Researcher: The target is a cupin domain-containing protein from an unclassified Cyanobium, or possibly one domain of it.

Its sequence is: MLVLVAYGAPGLSHPQPAVVPPQEQLNHGQQVTVTKGVLAVKRLGGQPLGPDFPTLRGRELRLRELTIAPGGSIALHRHDQRPGVAYVLEGTMTERRGPGFVPQVIHTGEAAFEGSGVSHWWRNEGTTPARALVVDIVPLETP

The starting design, a 64-residue minibinder, is: MADKLIRKLFREIRKAKFKDKQVRNKLAFYMEEFQDAPKANQKEELKDIEKFFKESKKEEKKKS

Modelled complex:
Amino acid sequence: MLVLVAYGAPGLSHPQPAVVPPQEQLNHGQQVTVTKGVLAVKRLGGQPLGPDFPTLRGRELRLRELTIAPGGSIALHRHDQRPGVAYVLEGTMTERRGPGFVPQVIHTGEAAFEGSGVSHWWRNEGTTPARALVVDIVPLETP
Amino acid sequence: MADKLIRKLFREIRKAKFKDKQVRNKLAFYMEEFQDAPKANQKEELKDIEKFFKESKKEEKKKS
């Protein structure tokens, strides 16, 4: 069995999400332009990459945990030179990823990989808070 | 390159050095998402960031 890591592609290796409601299919072109309902942002750490990989000097492997209220959203944004993964610890988050922006529910225990060129927005369409780990490679933070 | 107004606001946010770590982390997150947003959406996002910043300053002043 071949396991592939897909950079920024939809169609994660996890099981397909539950059936998309017809209402969301009709609205998939509507984009969230504002981030709302962010209950917590925890920066859990970062590991500079330069010592191990000279071509990545000035970058770090960063770990954060986000908590998003029911109905909360993360506005449309594009990943360029900021690869990462979001892993849902609790609840669910619905990702709408370009170019089609078809809703895909990411459940507890599932991940969404965010490679170069990924454009997406998110909403917690559940009734409880969603928690997710976000691991990415980013420029080092200025002290 | 962001315009002068954006750069001024972000500089003020970084200078504020909120004691509340959650406020600092949220502002950092919001500014990062702003920089990666389509330009057409940035005006609305900037308004929300500025509102959160001002409200956070008021809240921290109450707790000082």

What is the site like?

Modeller: It offers an exposed strand backbone at target Leu39 and Val41, a hydrophobic patch of Val41, Leu66 and Ile74, and a basic cluster of Arg62, Arg64 and Arg82. The binder meets these with its second helix. All structures and outcomes here are computed predictions, not measurements.

Researcher: Could Y30L cost the binder some of its grip on the target?

Modeller: Yes, the predicted grip loosens. Tyr30, on the binder's second helix, rests against target Thr35 and Val38. Leucine only grazes Thr35 and loses Val38, and the binder shifts position. It seems a poorer fit for this loop, so tyrosine stays.

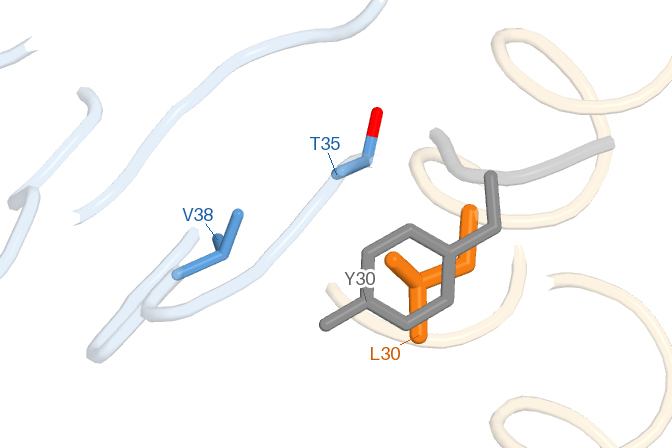
Y30L is shown with the old side chain in gray, the new one in orange, and target Thr35 and Val38 in blue. Here and below, any dashes link polar atoms that lie close in one sampled model; the discussion ignores those that don't recur across predictions.

Researcher: Would K26A count as an affinity-maturing edit?

Modeller: No, it erodes predicted affinity severely. Lys26, on the binder's second helix, hydrogen-bonds to the backbone of target Val38 and Leu39. With alanine the binder cannot be placed reliably, which suggests that the lysine helps anchor it.

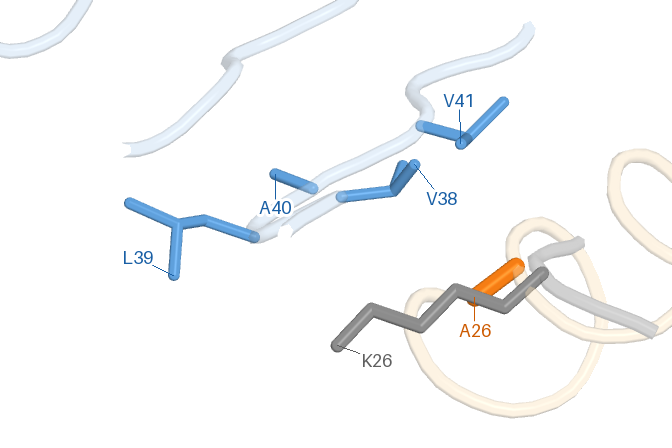
K26A is shown beside target Val38, Leu39, Ala40 and Val41.

Researcher: I'm worried D36K might wreck binding. Should I be?

Modeller: Yes, binding is predicted to worsen greatly. Binder Asp36, late in the second helix, forms a salt bridge with target Arg82 and a backbone hydrogen bond with Arg78. Lysine keeps the backbone bond and lies against target His77 and Arg82, but the bridge goes and the binder moves. A positive charge probably sits badly beside that arginine.

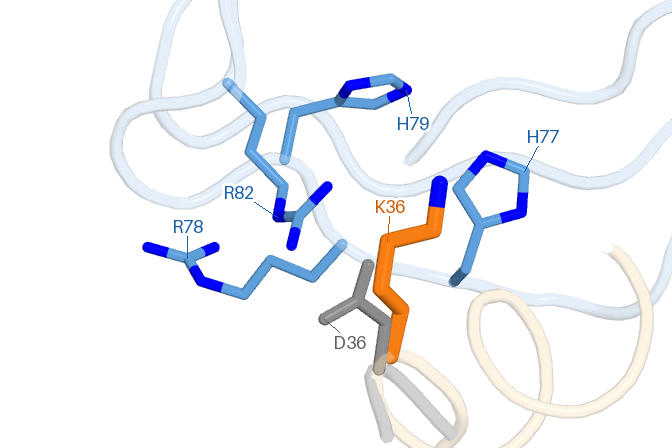
D36K is shown with target His77, Arg78, His79 and Arg82.

Researcher: Does E44V weaken the interaction?

Modeller: Yes, the modelled interaction weakens sharply. Glu44, on the binder's third helix, only brushes target Val34. Valine makes no lasting contact, and the binder settles differently. So faint an original contact does not explain so large a loss.

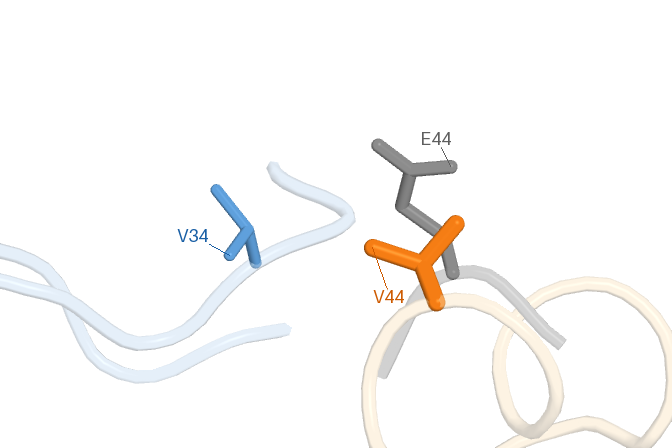
E44V is shown near target Val34.

Researcher: Does D48I make this a better or a worse binder?

Modeller: A worse one, by prediction. Asp48, on the binder's third helix, hardly reaches target Val34, whereas isoleucine packs against it. The contacts don't account for the decline, but added hydrophobic contact evidently guarantees no gain.

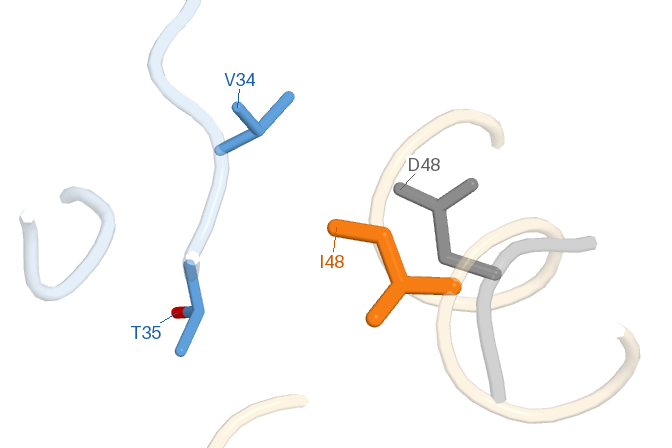
D48I is shown with target Val34 and Thr35.

Researcher: Is E45M neutral as far as binding goes?

Modeller: No, it is predicted to be beneficial. Glu45, on the binder's third helix, skims target Thr33, Ala75 and Leu76, and methionine just skims Thr33 and Ala75. Meanwhile binder Glu33 trades target His77 and Arg82 for a hydrogen bond to Thr35. Removing a charge beside uncharged residues may help, though the contacts leave the cause unclear. This mutant becomes the working design.

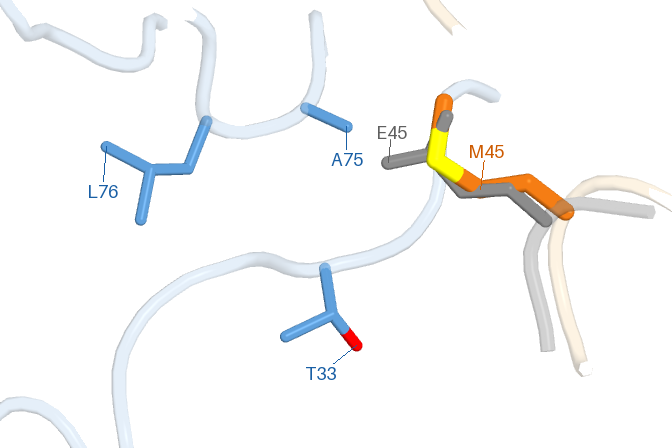
E45M is shown with target Thr33, Ala75 and Leu76.

Researcher: Could E32D cost the working design some grip?

Modeller: No, the computed grip stays about as before. Glu32, on the binder's second helix, forms salt bridges with target Arg62, Arg64 and Arg82, but lies near the like-charged Asp136. The shorter aspartate keeps Arg62 and Arg64 while leaving both Arg82 and Asp136, so lost attraction and relieved repulsion may cancel. The working design retains Glu32.

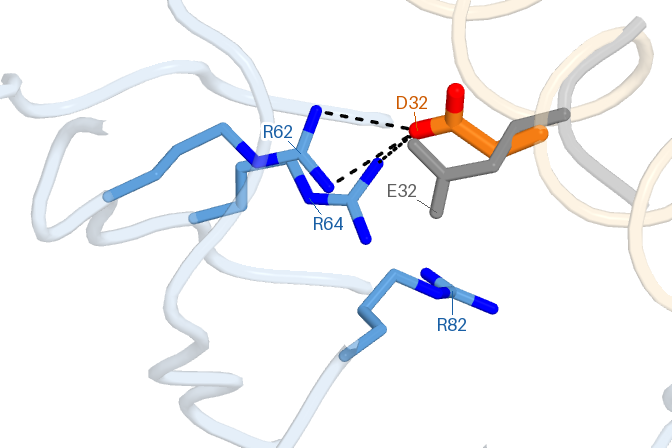
E32D is shown with target Arg62, Arg64 and Arg82.

Researcher: Would E33S mature affinity?

Modeller: No, expected affinity erodes. In the working design, Glu33 on the second helix hydrogen-bonds to target Thr35 and packs against it. Serine scarcely touches that residue, and binder Asn41 also loses its contact with target Thr33. Serine is probably too short for this position.

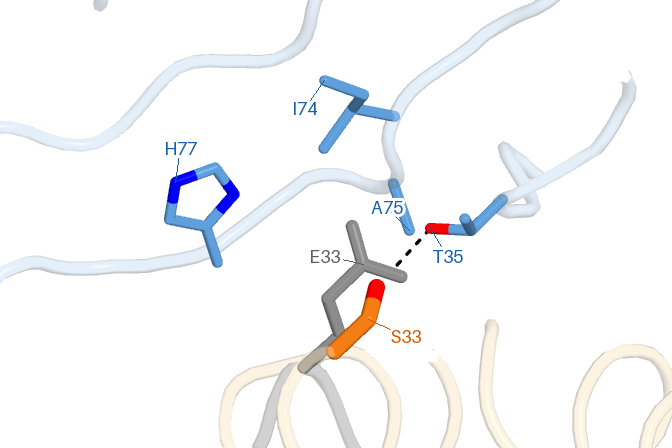
E33S is shown with target Thr35, Ile74, Ala75 and His77.

Researcher: Should I worry that Q22N might wreck binding?

Modeller: No, it is predicted to enhance it. Gln22, on the binder's second helix, contacts target Ala40 and Val41 and hydrogen-bonds to the Val41 backbone. Asparagine keeps that bond and the Ala40 contact, and adds a bond to the backbone of target Leu39. The shorter amide seems to match the strand better. Elsewhere, binder Lys26 gains packing against Leu39, and binder Glu33 switches its hydrogen bond from target Thr35 back to His77. Q22N joins E45M in the working design.

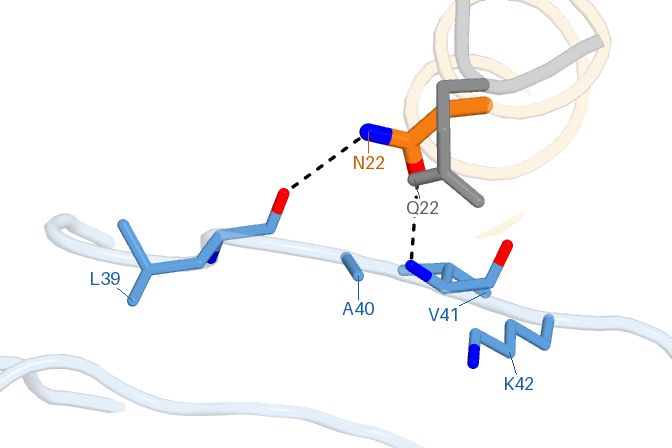
Q22N is shown along target Leu39, Ala40, Val41 and Lys42.

Researcher: Does R14K weaken the interaction with the target?

Modeller: No, the predicted interaction is essentially unaffected. Position 14 is on the binder's first helix, where neither side chain holds a steady contact with the target. The edit also preserves the charge. It is not carried forward.

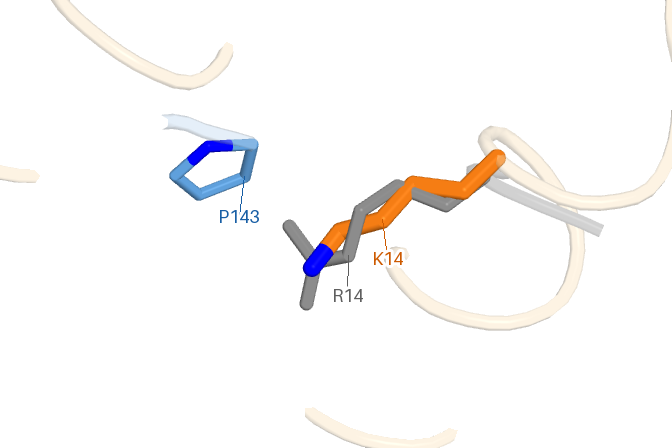
R14K is shown with target Pro143.

Researcher: Is the K26I mutant a better or a worse binder?

Modeller: A worse binder, as modelled. Binder Lys26 now hydrogen-bonds to the backbone of target Val38 and lies along Leu39 and Val41. Isoleucine packs against Val38 and Val41, but loses the bond and the Leu39 contact. Hydrophobic bulk apparently replaces only part of what lysine supplies.

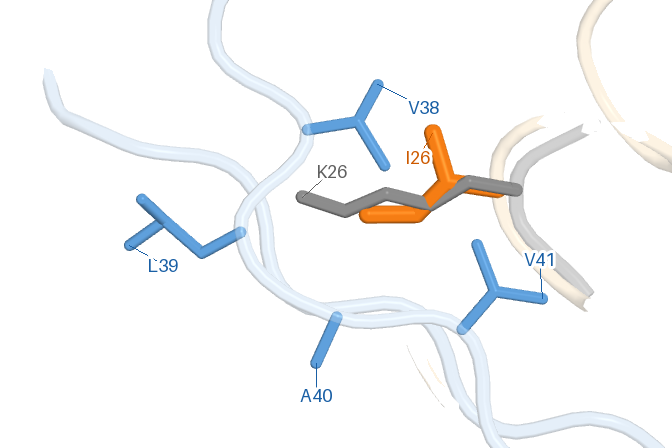
K26I is shown beside target Val38, Leu39, Ala40 and Val41.

Researcher: Is M45Q a neutral edit for binding?

Modeller: Yes, it is predicted to be about neutral. Binder Met45 only grazes target Thr33 at this point. Glutamine hydrogen-bonds to the Thr33 backbone and meets target Val34, without a clear benefit. Either uncharged side chain seems acceptable, and methionine stays.

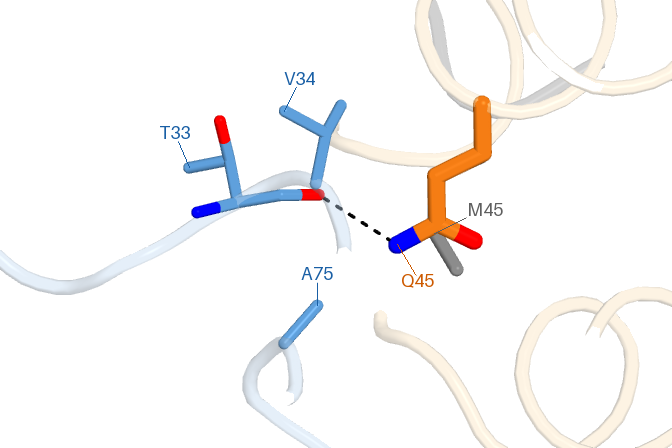
M45Q is shown with target Thr33, Val34 and Ala75.

Researcher: Could E33L loosen the binder's grip?

Modeller: No, the modelled grip is much as before. Binder Glu33 touches and hydrogen-bonds to target His77. Leucine gives up the bond but nestles against target Thr35, Ile74 and His77. Taken with the serine mutant, this suggests that reach matters more here than charge. Glu33 remains.

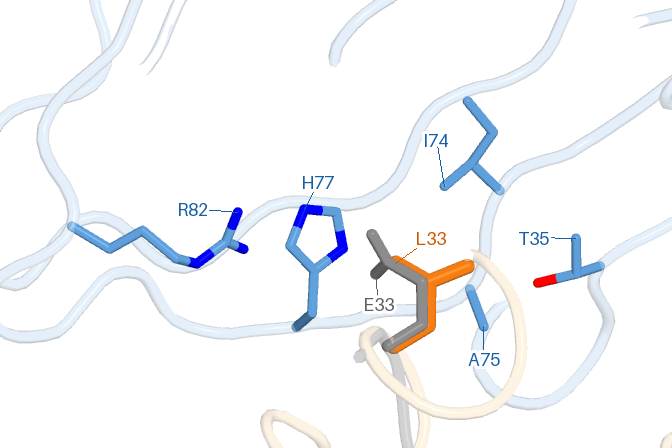
E33L is shown among target Thr35, Ile74, Ala75, His77 and Arg82.

Researcher: Would K26R be considered affinity-maturing?

Modeller: No, predicted affinity falls. Arginine preserves the charge, the hydrogen bond to the backbone of target Val38 and the contact with Val41, but loses Leu39. Binder Glu33 also swings from target His77 to Thr35. Since isoleucine loses Leu39 too, lysine's particular fit along the strand may be what counts.

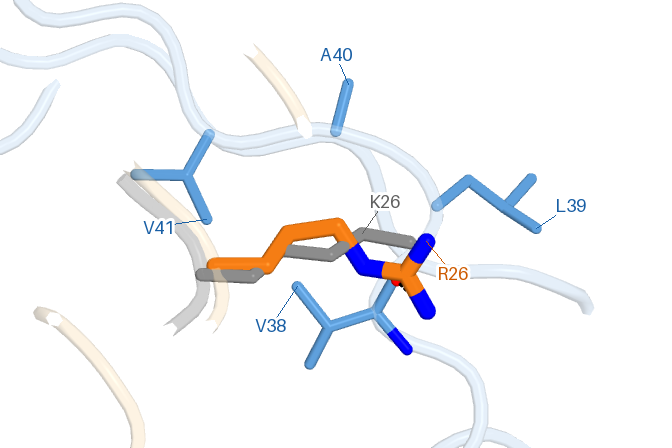
K26R is shown beside target Val38, Leu39, Ala40 and Val41.

Researcher: I'm concerned N41R might ruin binding. Should I be?

Modeller: Yes, binding is predicted to be far worse. Asn41, on the binder's third helix, rests on target Thr33, and so does arginine. The losses appear elsewhere: binder Lys26 leaves target Leu39, binder Tyr30 leaves target Val38, and binder Glu33 bonds to target Thr35 instead of His77. The larger, charged side chain may disturb how the second helix sits.

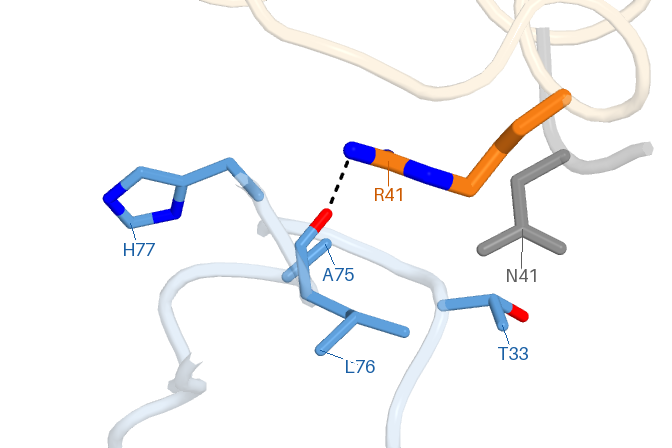
N41R is shown with target Thr33, Ala75, Leu76 and His77.

Researcher: Does Y30A weaken the interaction?

Modeller: Yes, the computed interaction weakens greatly. Binder Tyr30 covers target Thr35 and Val38, while alanine keeps no stable contact with the target. Removing the ring probably leaves that loop without a packing partner.

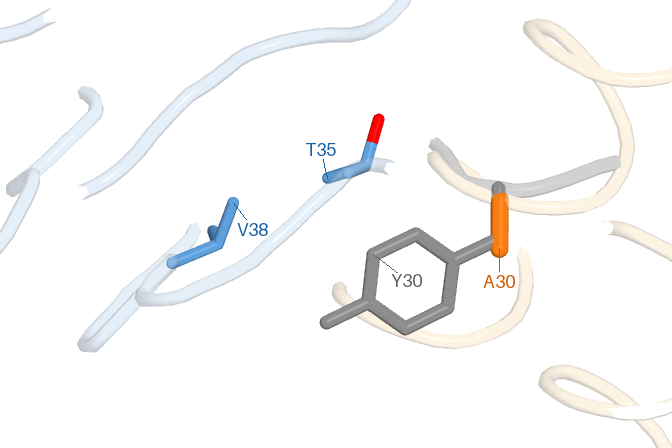
Y30A is shown with target Thr35 and Val38.

Researcher: Does Y30F give a better or a worse binder?

Modeller: A far worse one, in the prediction. Phenylalanine still meets target Thr35 and Val38, yet binder Lys26 loses its packing with target Leu39, binder Glu32 loses its packing with target Arg82, and binder Glu33 changes hydrogen-bond partners. The tyrosine hydroxyl seems to matter, but it has no modelled hydrogen bond to the target, so the direct contacts don't say why.

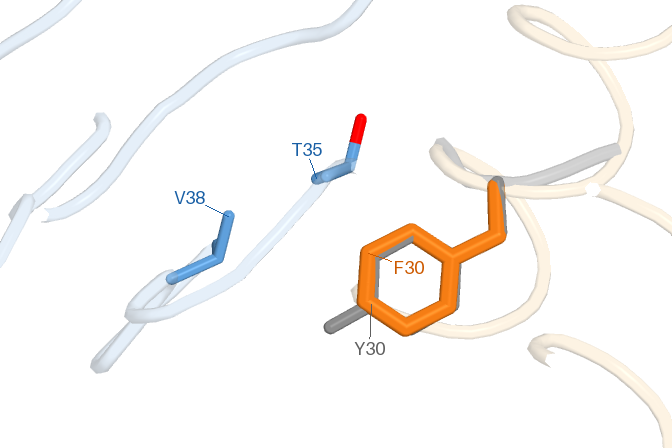
Y30F is shown with target Thr35 and Val38.

Researcher: Is E32T neutral for binding?

Modeller: No, it is predicted to be detrimental. Threonine still touches target Arg82, but cannot form the salt bridges that binder Glu32 makes with target Arg62, Arg64 and Arg82. Because aspartate is tolerated, negative charge looks like the important feature.

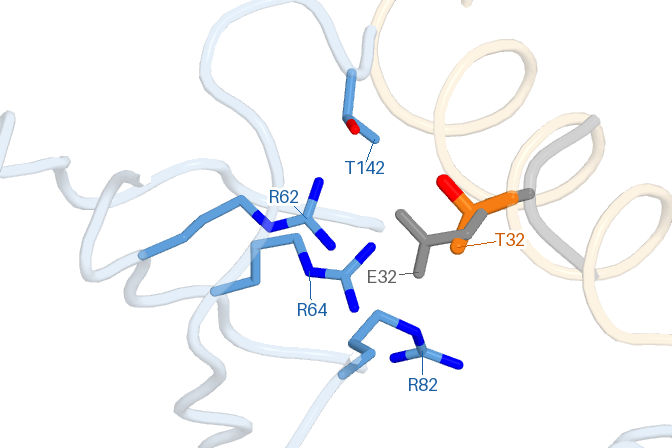
E32T is shown with target Arg62, Arg64, Arg82 and Thr142.

Researcher: Could F29R cost the binder some of its hold?

Modeller: Yes, the predicted hold loosens drastically. Phe29, in the middle of the binder's second helix, sits on target Val41, Leu66 and Ile74. With arginine, no dependable bound arrangement emerges. Burying a charge on that hydrophobic patch, close to target Arg64, is likely to be costly.

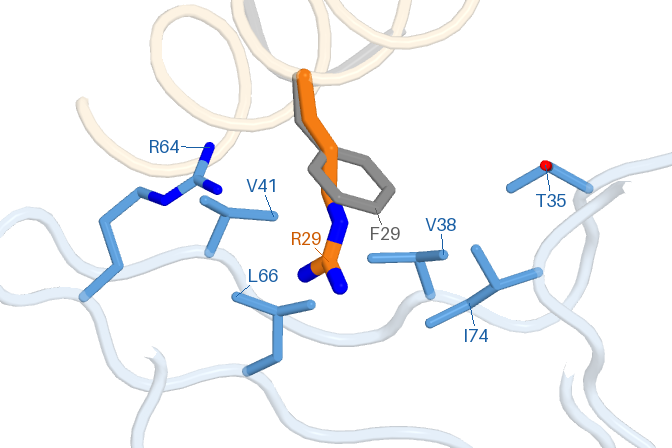
F29R is shown laid onto the working design's pose, with target Thr35, Val38, Val41, Arg64, Leu66 and Ile74.

Researcher: Which design comes out best overall?

Modeller: The one carrying E45M and Q22N. It is predicted to bind better than the starting design, and its interface is modelled with confidence.

Its sequence is: MADKLIRKLFREIRKAKFKDKNVRNKLAFYMEEFQDAPKANQKEMLKDIEKFFKESKKEEKKKS

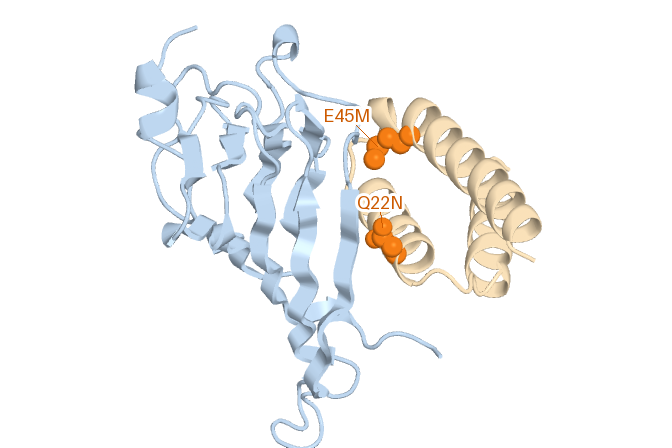
The whole final complex is shown with the target in pale blue, the binder in pale orange, and the side chains that differ from the start as orange spheres.

Researcher: So what does this target want from a binder?

Modeller: The predictions favor a second helix that matches each part of the site. Along the target backbone from Val38 to Val41, they favor hydrogen-bonding side chains: asparagine over glutamine at binder position 22, and lysine over alanine, isoleucine or arginine at 26. Binder Asn25 bonds there too, though no mutant tests it. They favor binder Phe29 on the hydrophobic patch, and specifically Tyr30 against target Thr35 and Val38. Facing the target's arginines, they favor an acidic side chain at binder position 32 and aspartate at 36. Position 33 takes glutamate or leucine, apparently for their reach.

On the binder's third helix, the predictions favor uncharged methionine or glutamine at 45, and keeping Asn41, Glu44 and Asp48 despite their modest contacts. They argue against positive charge at binder positions 29, 36 and 41, a short side chain at 33, and valine at 44 or isoleucine at 48, even where that adds hydrophobic contact.